# Shaping a helical minibinder against tryptophan 2,3-dioxygenase

One phenylalanine stood out at this site on tryptophan 2,3-dioxygenase from Pseudomonadota, the heme enzyme that opens the indole ring of tryptophan. It projected from a target helix, and the 84-residue starting minibinder gathered aromatic and leucine side chains around it.

Target sequence: METNDKGERLLKRGVEETLVTDFATKHRSSYGDFLELKTLLNLQKTFQDPAEPDELLFLIIHQVSELWLKLMHHQLVEVRRFLRQDDFGPALKNIDRIKAIQRQLIAAWETLLTMTPADYMTFRDALGSSSGFQSYGYRQIEFILGNKDVSTLKVHRHDPEVMAELNAALNKPSLYDEVIMMLARQGFDVPADLLDRDFSQPYAGDPRVVKIWIEVYKNTGKYWDLYALAEKLMDVESLFQRWRFDHATAVERVIGMQPGTGGSSGVAFLKKALELKFFHDLYDMRSQLFYAQESDA

Starting binder sequence: GLESILDSVREAAKDAGVSEEDLQLIEDAFESSADGDIDRFAELFEEILHNDNDDVFDIFWDNLAQFIKEVGSDTVTAFLSRYF

Backbone model:
């Protein structure tokens, strides 16, 4: 090994990491530079010294999930933009990508479940009050999908940058608000109060919009793009429900439910995870389509 | 353990001027968690989260880490899993 007049390689009996990095930077972007691997792979700060083995598993599962949430949010923003432009092709394509991202988020629970209660006990106390309730990436997804709750910002009040991002997401139309506005542009009789509502508030459904979806589902050949959009939204809903459910069951497997009530501890809690819905009208449309009550006296 | 957490909550509530009703809400939340009553805890947490006085949430949240350490974390952890 030798030096030259360009400050090239001095690698002899080992690797001098700094010199190798400088060489790659000067000549072209490398894989490691493109991805910032030295930064990325050094973000896993374990909780204890010495670290317990499964602290790395716990960190990586959550960090990877946060990266998928970031991409999911980016793609959801793109879907809103395409719907504002009445551009169904790209909107549907981006929803299919969102579904693929959701499958990655769901699959992460399978990896977490290789951790046993014995493993978890070795580091659980070091976590303190850390929880996904504090994930602003998750909160952004909830808001853009329509689960608007300003109170969930309270845990973020110490962070002005996060508060600005979450307030922006809270006050903008949700994905479904954009769908309602698109229905109006398609010529459906959408109530004016829905077009001018406070978007920082959750949407709880409206029978007048349910009627529109009934028309769409009874005439799919005429409304093929709307029908396809509605079905892909229901796919997103189903995958989100699976993600919540698989997380809750994973937590029960690792830490159980503390006995302290009359033998059915946690049943109502688990049922509530299944009750959360974003696209109320699409569920209500199914109910009216198949179980409609007689409305004449 | 639990009494020391409740004493800390009471002191913080007095310093912040939190009403007796809201103080009881916070105490009931920690007590229900200590009892392992996740359904009751979930109801009380919703009331704390949506309370008009932000000090109520702050007092609860600021004492949560110590509560988990001294009393036990598992009911709170199980409940919060429904958020992510």

All structures here were computed rather than measured, and each gain or loss in binding reflects how a prediction model judged that variant's interface.

That phenylalanine was the target's Phe133, enclosed by binder residues Phe45, Leu49, Phe57, Trp61, Leu80 and Tyr83. To one side, binder helices 3 and 4 met the target stretch from Asp149 to Arg157. Binder helix 5 ran past the target's Ile255, His247 and Phe269 and delivered the last residue, Phe84, into a pocket lined by the target's Trp109, Tyr138 and Trp243.

## The aromatic pocket and the collar around Phe133

In trial 1, incorporating Phe57Leu, Asp58Ser, Thr77Arg and Phe84Pro was predicted to reduce affinity sharply. The variant could not be placed reliably, so only the old contacts offered clues. Binder Phe57 had rested against the target's Phe133, Lys154 and Val155, Asp58 had paired with Arg157, and Thr77 had touched Ile255. Proline could hardly have filled the pocket as Phe84 did, but any of these changes may have contributed.

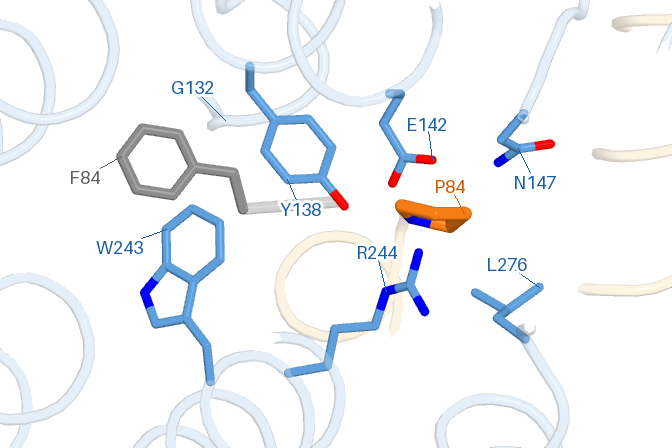
Phe84Pro laid onto the earlier pose near target Gly132, Tyr138 and Trp243, with the old side chain gray, the new one orange and target residues blue. Only one of the repeated predictions is pictured each time, with dashes for its possible hydrogen bonds; the text follows the consensus of the predictions, so the two can differ.

In trial 2, the predicted interaction between the target and the Leu49Tyr, Ile68Asn, Ala78Phe and Phe84Leu variant suffered badly. Binder Tyr49 kept the leucine's partners, Asn68 hydrogen bonded to the backbone of target Gly128, and Phe78 reached target Val251, Ile255, Phe269 and Leu270. The clearest loss lay in the pocket, where Leu84 retained Trp109 and Tyr138 but let go of Ser65, Leu69, Ser135 and Trp243. An underfilled pocket was a plausible cause, though not an isolated one.

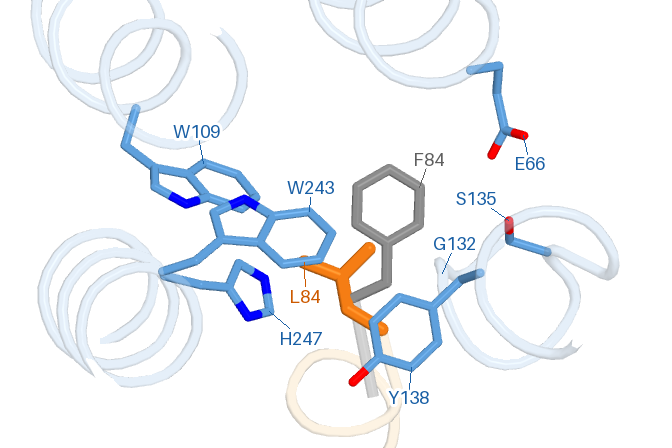
Phe84Leu among target Trp109, Gly132, Tyr138, Trp243 and His247.

The modelled consequence of Asp39Val and Leu49Phe, in trial 3, was greatly weakened binding. No dependable pose emerged. Both positions lay on binder helix 3, where Asp39 had hydrogen bonded to the backbone of target Phe269, something a valine side chain cannot do. Leu49 had fitted among target Phe133, Ser151 and Thr152 while its backbone bonded to Ser151 and Lys154, and a rigid ring may have suited that corner poorly.

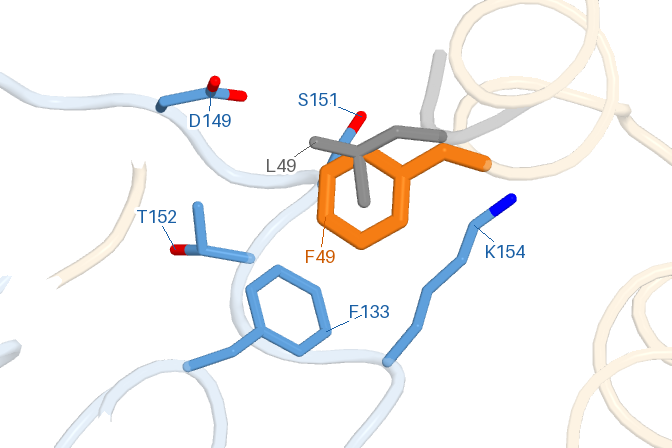
Leu49Phe beside target Phe133, Ser151, Thr152 and Lys154.

For Asp54Thr, Phe57Met, Thr77Ser and Ser81Thr, trial 4 computed far weaker binding. The binder's placement was again uncertain. Threonine removed the charge with which Asp54 had engaged target Lys154 and Arg157, and methionine took a ring from the collar around Phe133. On helix 5, the binder lost a methyl group beside target Ile255 and gained one beside His247 and Val251. These effects could not be separated.

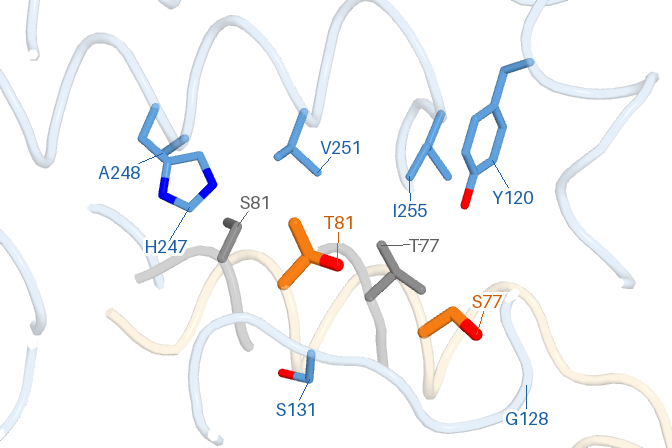
Ser81Thr and Thr77Ser with target Tyr120, His247, Val251 and Ile255.

In trial 5, introducing Asp35Tyr, His50Met, Asp54Glu and Phe79His was predicted to lower affinity. Binder Met50 lost the histidine's hydrogen bond to target Asp149, and Glu54 kept a salt bridge to Arg157 but not to Lys154. His79 only grazed target Phe269, and Tyr35 found no lasting partner. The unchanged binder Leu49 also slipped off Phe133. New polar contacts to target Arg157 and His158 apparently did not make up for this loosening.

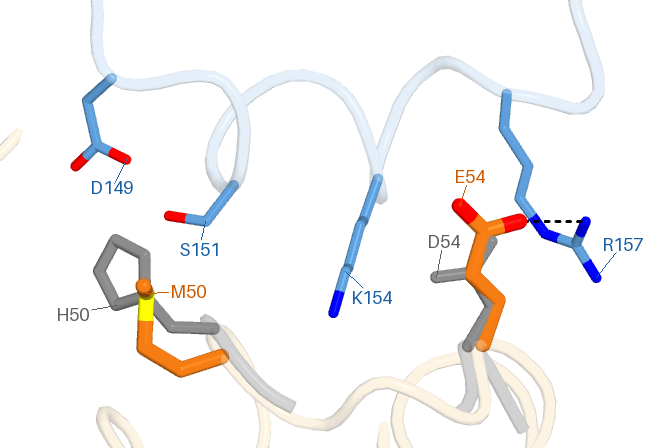
Asp54Glu and His50Met facing target Asp149, Ser151, Lys154 and Arg157.

The modelled interaction with the Gly36Pro and Leu49Lys variant of trial 6 suffered severely. With no trustworthy complex to inspect, I could only infer why. Lysine would have brought a charge against target Phe133 and close to Lys154, while proline would have constrained a binder loop that had just brushed target Gln258 and Gly260.

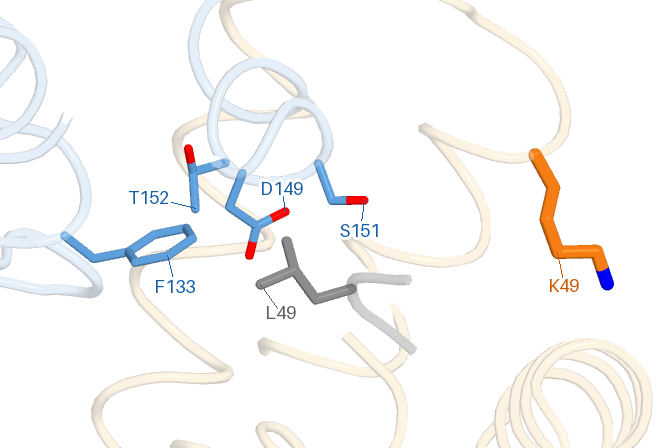
Leu49Lys laid onto the earlier pose, with target Phe133, Asp149, Ser151 and Thr152.

In trial 7, the predicted consequence of Phe45Tyr, Asp58Phe, Leu80Ile and Phe84Leu was much weaker binding. This variant also lacked a convincing pose. Binder Phe45 and Leu80 had both leaned on target Phe133, so an added hydroxyl and altered branching may have disturbed the collar. The variant also gave up an acid facing target Arg157 and the ring in the pocket. The starting sequence remained the working design.

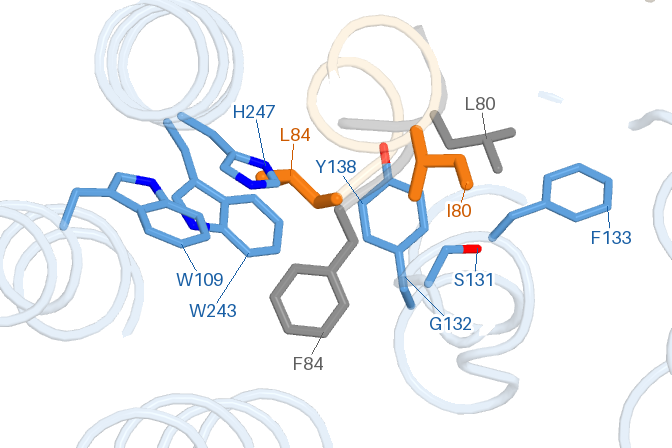
Phe84Leu and Leu80Ile laid onto the earlier pose, with target Trp109, Ser131, Phe133, Tyr138 and Trp243.

## The target loops at Gln258 and Gly128

For Gly36His and Ile68Ser, trial 8 computed tighter binding. Binder His36 lay against target Gln258, which glycine had scarcely reached. On helix 4, Ser68 hydrogen bonded to the backbone of target Gly128, where isoleucine had offered only packing. Polar side chains plausibly suited these loops, although neither change was tested alone. Elsewhere, binder Asp37 bonded to target Thr261, and Asp62 replaced Asp54 as a partner of Arg157. Both changes entered the working design.

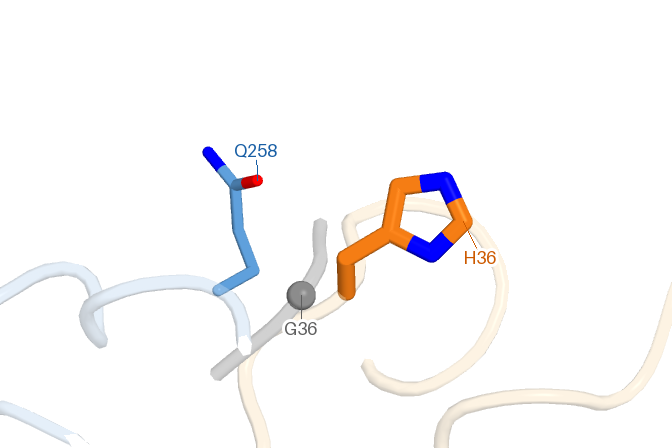
Gly36His next to target Gln258.

Incorporating His36Phe and Asn51Met, in trial 9, was predicted to cut affinity steeply. Binder Phe36 made little contact with target Gln258, its neighbour Asp37 lost Gly260 and Thr261, and Phe57 came away from Phe133. Met51 preserved the backbone hydrogen bond to target Lys154. This suggested that a ring alone was not enough at position 36, though the methionine could not be cleared of blame.

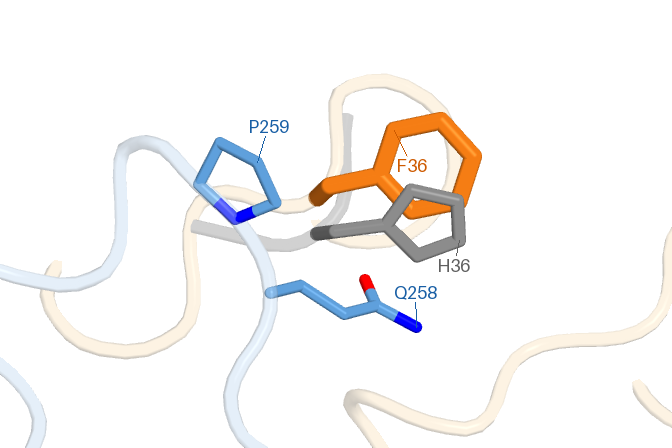
His36Phe with target Gln258 and Pro259.

## Helix 5 and the surface around Phe269

In trial 10, the predicted interaction with the Phe30Tyr and Phe79Val variant was essentially unaffected. Binder position 30 had no persistent target contact with either side chain. Val79 largely withdrew from target Phe269, which implied that the ring's packing there was dispensable. Binder Tyr83 gained a backbone bond to target Arg139 as Ser81 lost its bond to His247. Neither change was kept from this trial.

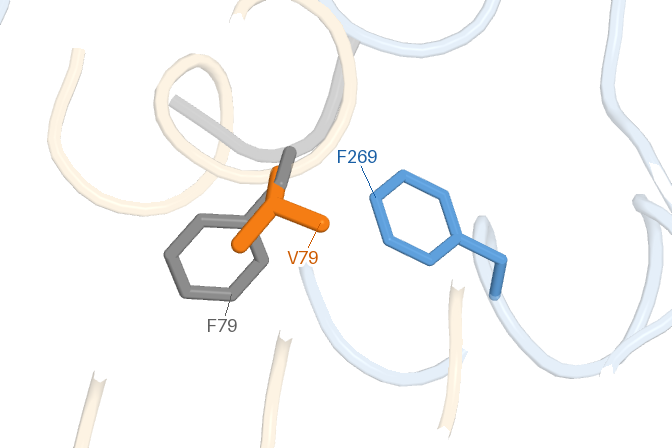
Phe79Val opposite target Phe269.

The computed consequence of Asn51Ser and Tyr83Arg, in trial 11, was roughly preserved binding. Binder Ser51 still reached target Lys154 through its backbone. Arg83 stayed against Phe133 and added a hydrogen bond between their backbones, but its charge came close to target Arg139, perhaps cancelling any gain. The working design stayed as it was.

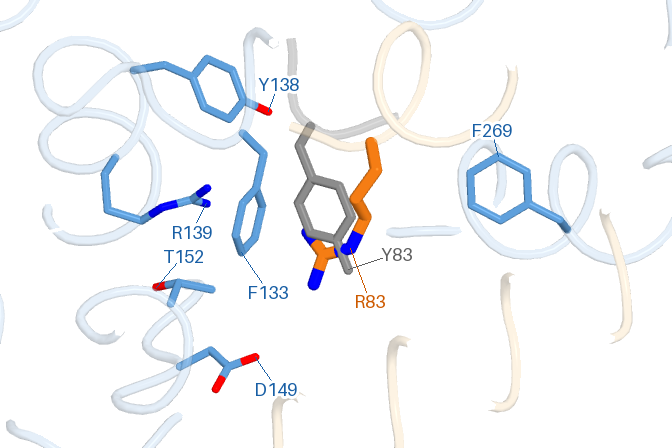
Tyr83Arg near target Phe133, Tyr138 and Arg139.

For Asp39Glu, Phe79Val, Arg82Leu and Phe84Tyr, the calculation in trial 12 gave tighter binding. Binder Leu82 kept the backbone bond to target Arg244 and the packing against Phe269 and Lys272, and extended it to Ala273. Removing a positive charge beside Lys272 may also have helped. Tyr84 held the pocket's aromatic walls, though it no longer touched target Leu69.

Binder Glu39 lost the hydrogen bond that aspartate had made to target Ser264 in the working design, and Val79 again only skimmed Phe269. Positions 82 and 84 thus seemed the likelier sources of the gain, but nothing isolated them. All four changes were carried forward.

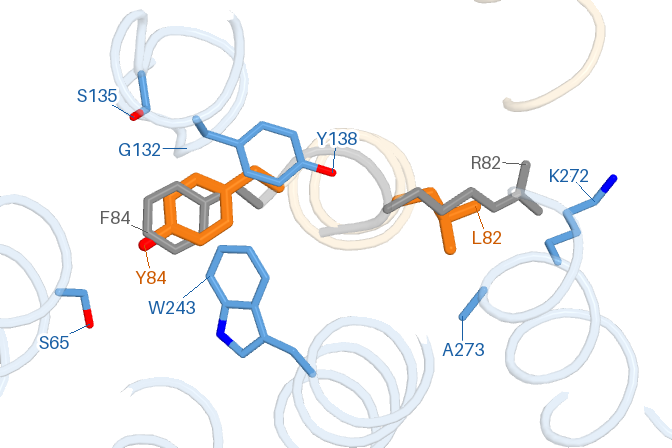
Phe84Tyr and Arg82Leu with target Tyr138, Trp243, Lys272 and Ala273.

## Hydrophobic packing at Phe133, Ala273 and Met257

In trial 13, adding Asp35Thr, Glu39Phe, Leu49Phe and Leu82Ala was predicted to reduce affinity greatly. Binder Thr35 and Phe39 stayed at the fringe, Ala82 lost target Ala273, and Phe49 kept the leucine's partners while neighbouring His50 stopped packing against target Asp149. These modest shifts did not explain so large a drop. Leu49Phe had also featured in trial 3, which made it a suspect.

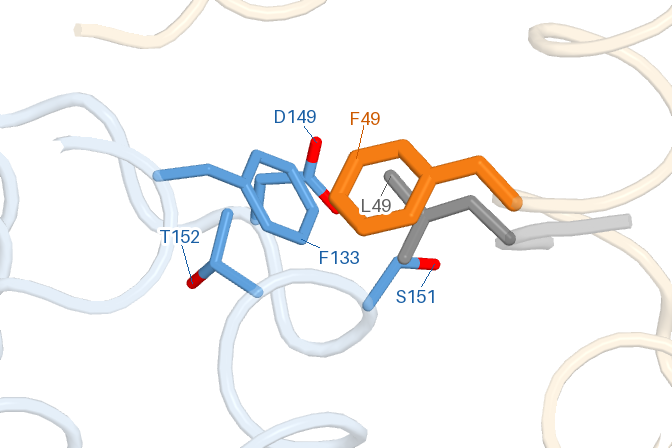
Leu49Phe among target Phe133, Asp149, Ser151 and Thr152.

The modelled interaction with the Asn51Ser, Phe57Leu, Leu64Met and Leu82Pro variant of trial 14 suffered heavily. Binder Ser51 and Met64 maintained their predecessors' contacts. Leu57, however, fell short of target Phe133, and Trp61 lost both Phe133 and Gln134, opening the collar. Pro82 gave up target Phe269 and Lys272 and, lacking an amide hydrogen, may have strained the end of helix 5. New salt bridges to target Lys272 and Arg157 did not rescue the variant.

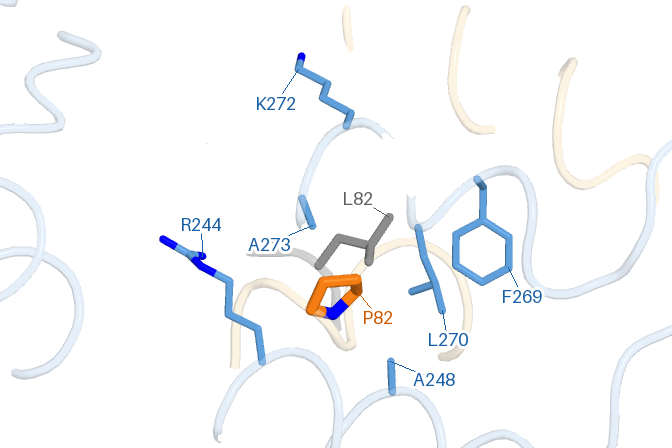
Leu82Pro with target Arg244, Phe269, Lys272 and Ala273.

In trial 15, the expected consequence of Asp35Ala and Phe57Met was weakened binding. Binder Asp35 had hardly touched target Gln258, and alanine made no stable contact. Met57 still met target Phe133 and Lys154 but lost Val155, suggesting that a broad, flat ring spanned this surface better than a flexible chain. An indirect role for Asp35 remained possible, since every variant that replaced it fared worse.

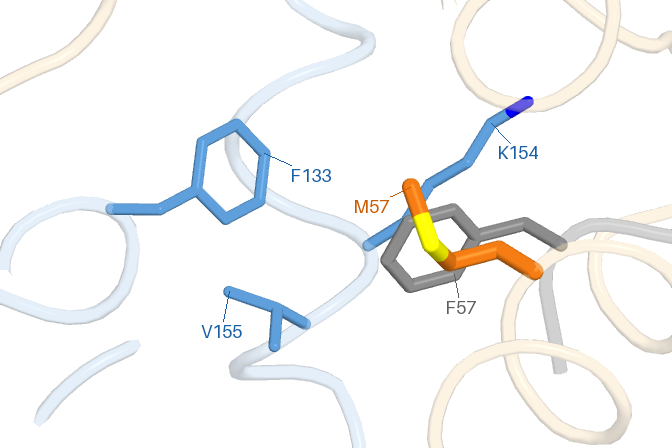
Phe57Met beside target Phe133, Lys154 and Val155.

For Ala16Lys and Ala78Leu, trial 16 computed practically unaltered binding. Binder position 16, on helix 1, stayed out of the interface. Ala78 had touched only target Met257, whereas leucine also reached Val251, Glu252, Ile255 and Phe269. The contacts did not explain why this extra packing brought no gain, and neither change was adopted.

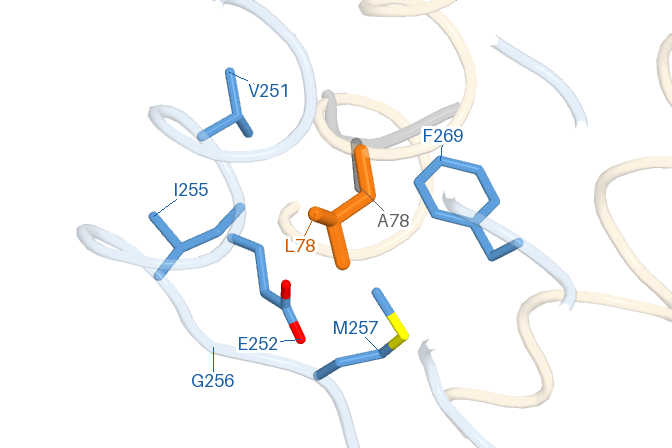
Ala78Leu with target Val251, Glu252, Ile255, Met257 and Phe269.

## The interface as a whole

The best design was that of trial 12, carrying Gly36His, Asp39Glu, Ile68Ser, Phe79Val, Arg82Leu and Phe84Tyr. It was predicted to bind far better than the starting design, and its interface was modelled with confidence.

Final binder sequence: GLESILDSVREAAKDAGVSEEDLQLIEDAFESSADHDIERFAELFEEILHNDNDDVFDIFWDNLAQFSKEVGSDTVTAVLSLYY

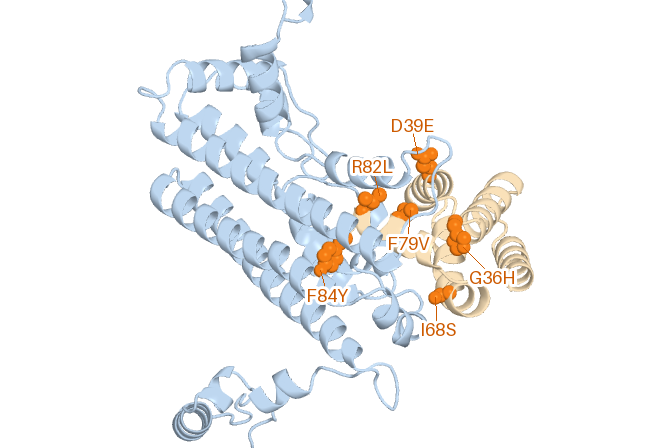
The whole final complex, with the target pale blue, the binder pale orange and side chains that differ from the start as orange spheres.

Since every trial combined changes, the preferences at single positions remained inferences. The predictions favored an intact hydrophobic collar around target Phe133, with leucine at binder position 49 and phenylalanine at 57, supported by Phe45, Trp61 and Leu80. They also favored an aromatic ring at 84 for the pocket of Trp109, Tyr138 and Trp243, and leucine at 82 against Phe269, Lys272 and Ala273.

Around that core they favored polar binder residues: histidine at 36 by target Gln258, serine at 68 by Gly128, histidine at 50 by Asp149, and acids at 54, 58 and 62 facing Lys154 and Arg157. The binder tolerated serine at 51, leucine at 78, valine at 79 and arginine at 83. The choices to avoid, as far as the predictions went, were a ring or a lysine at 49, leucine or methionine at 57, leucine or proline at 84, alanine or proline at 82, and phenylalanine or proline at 36.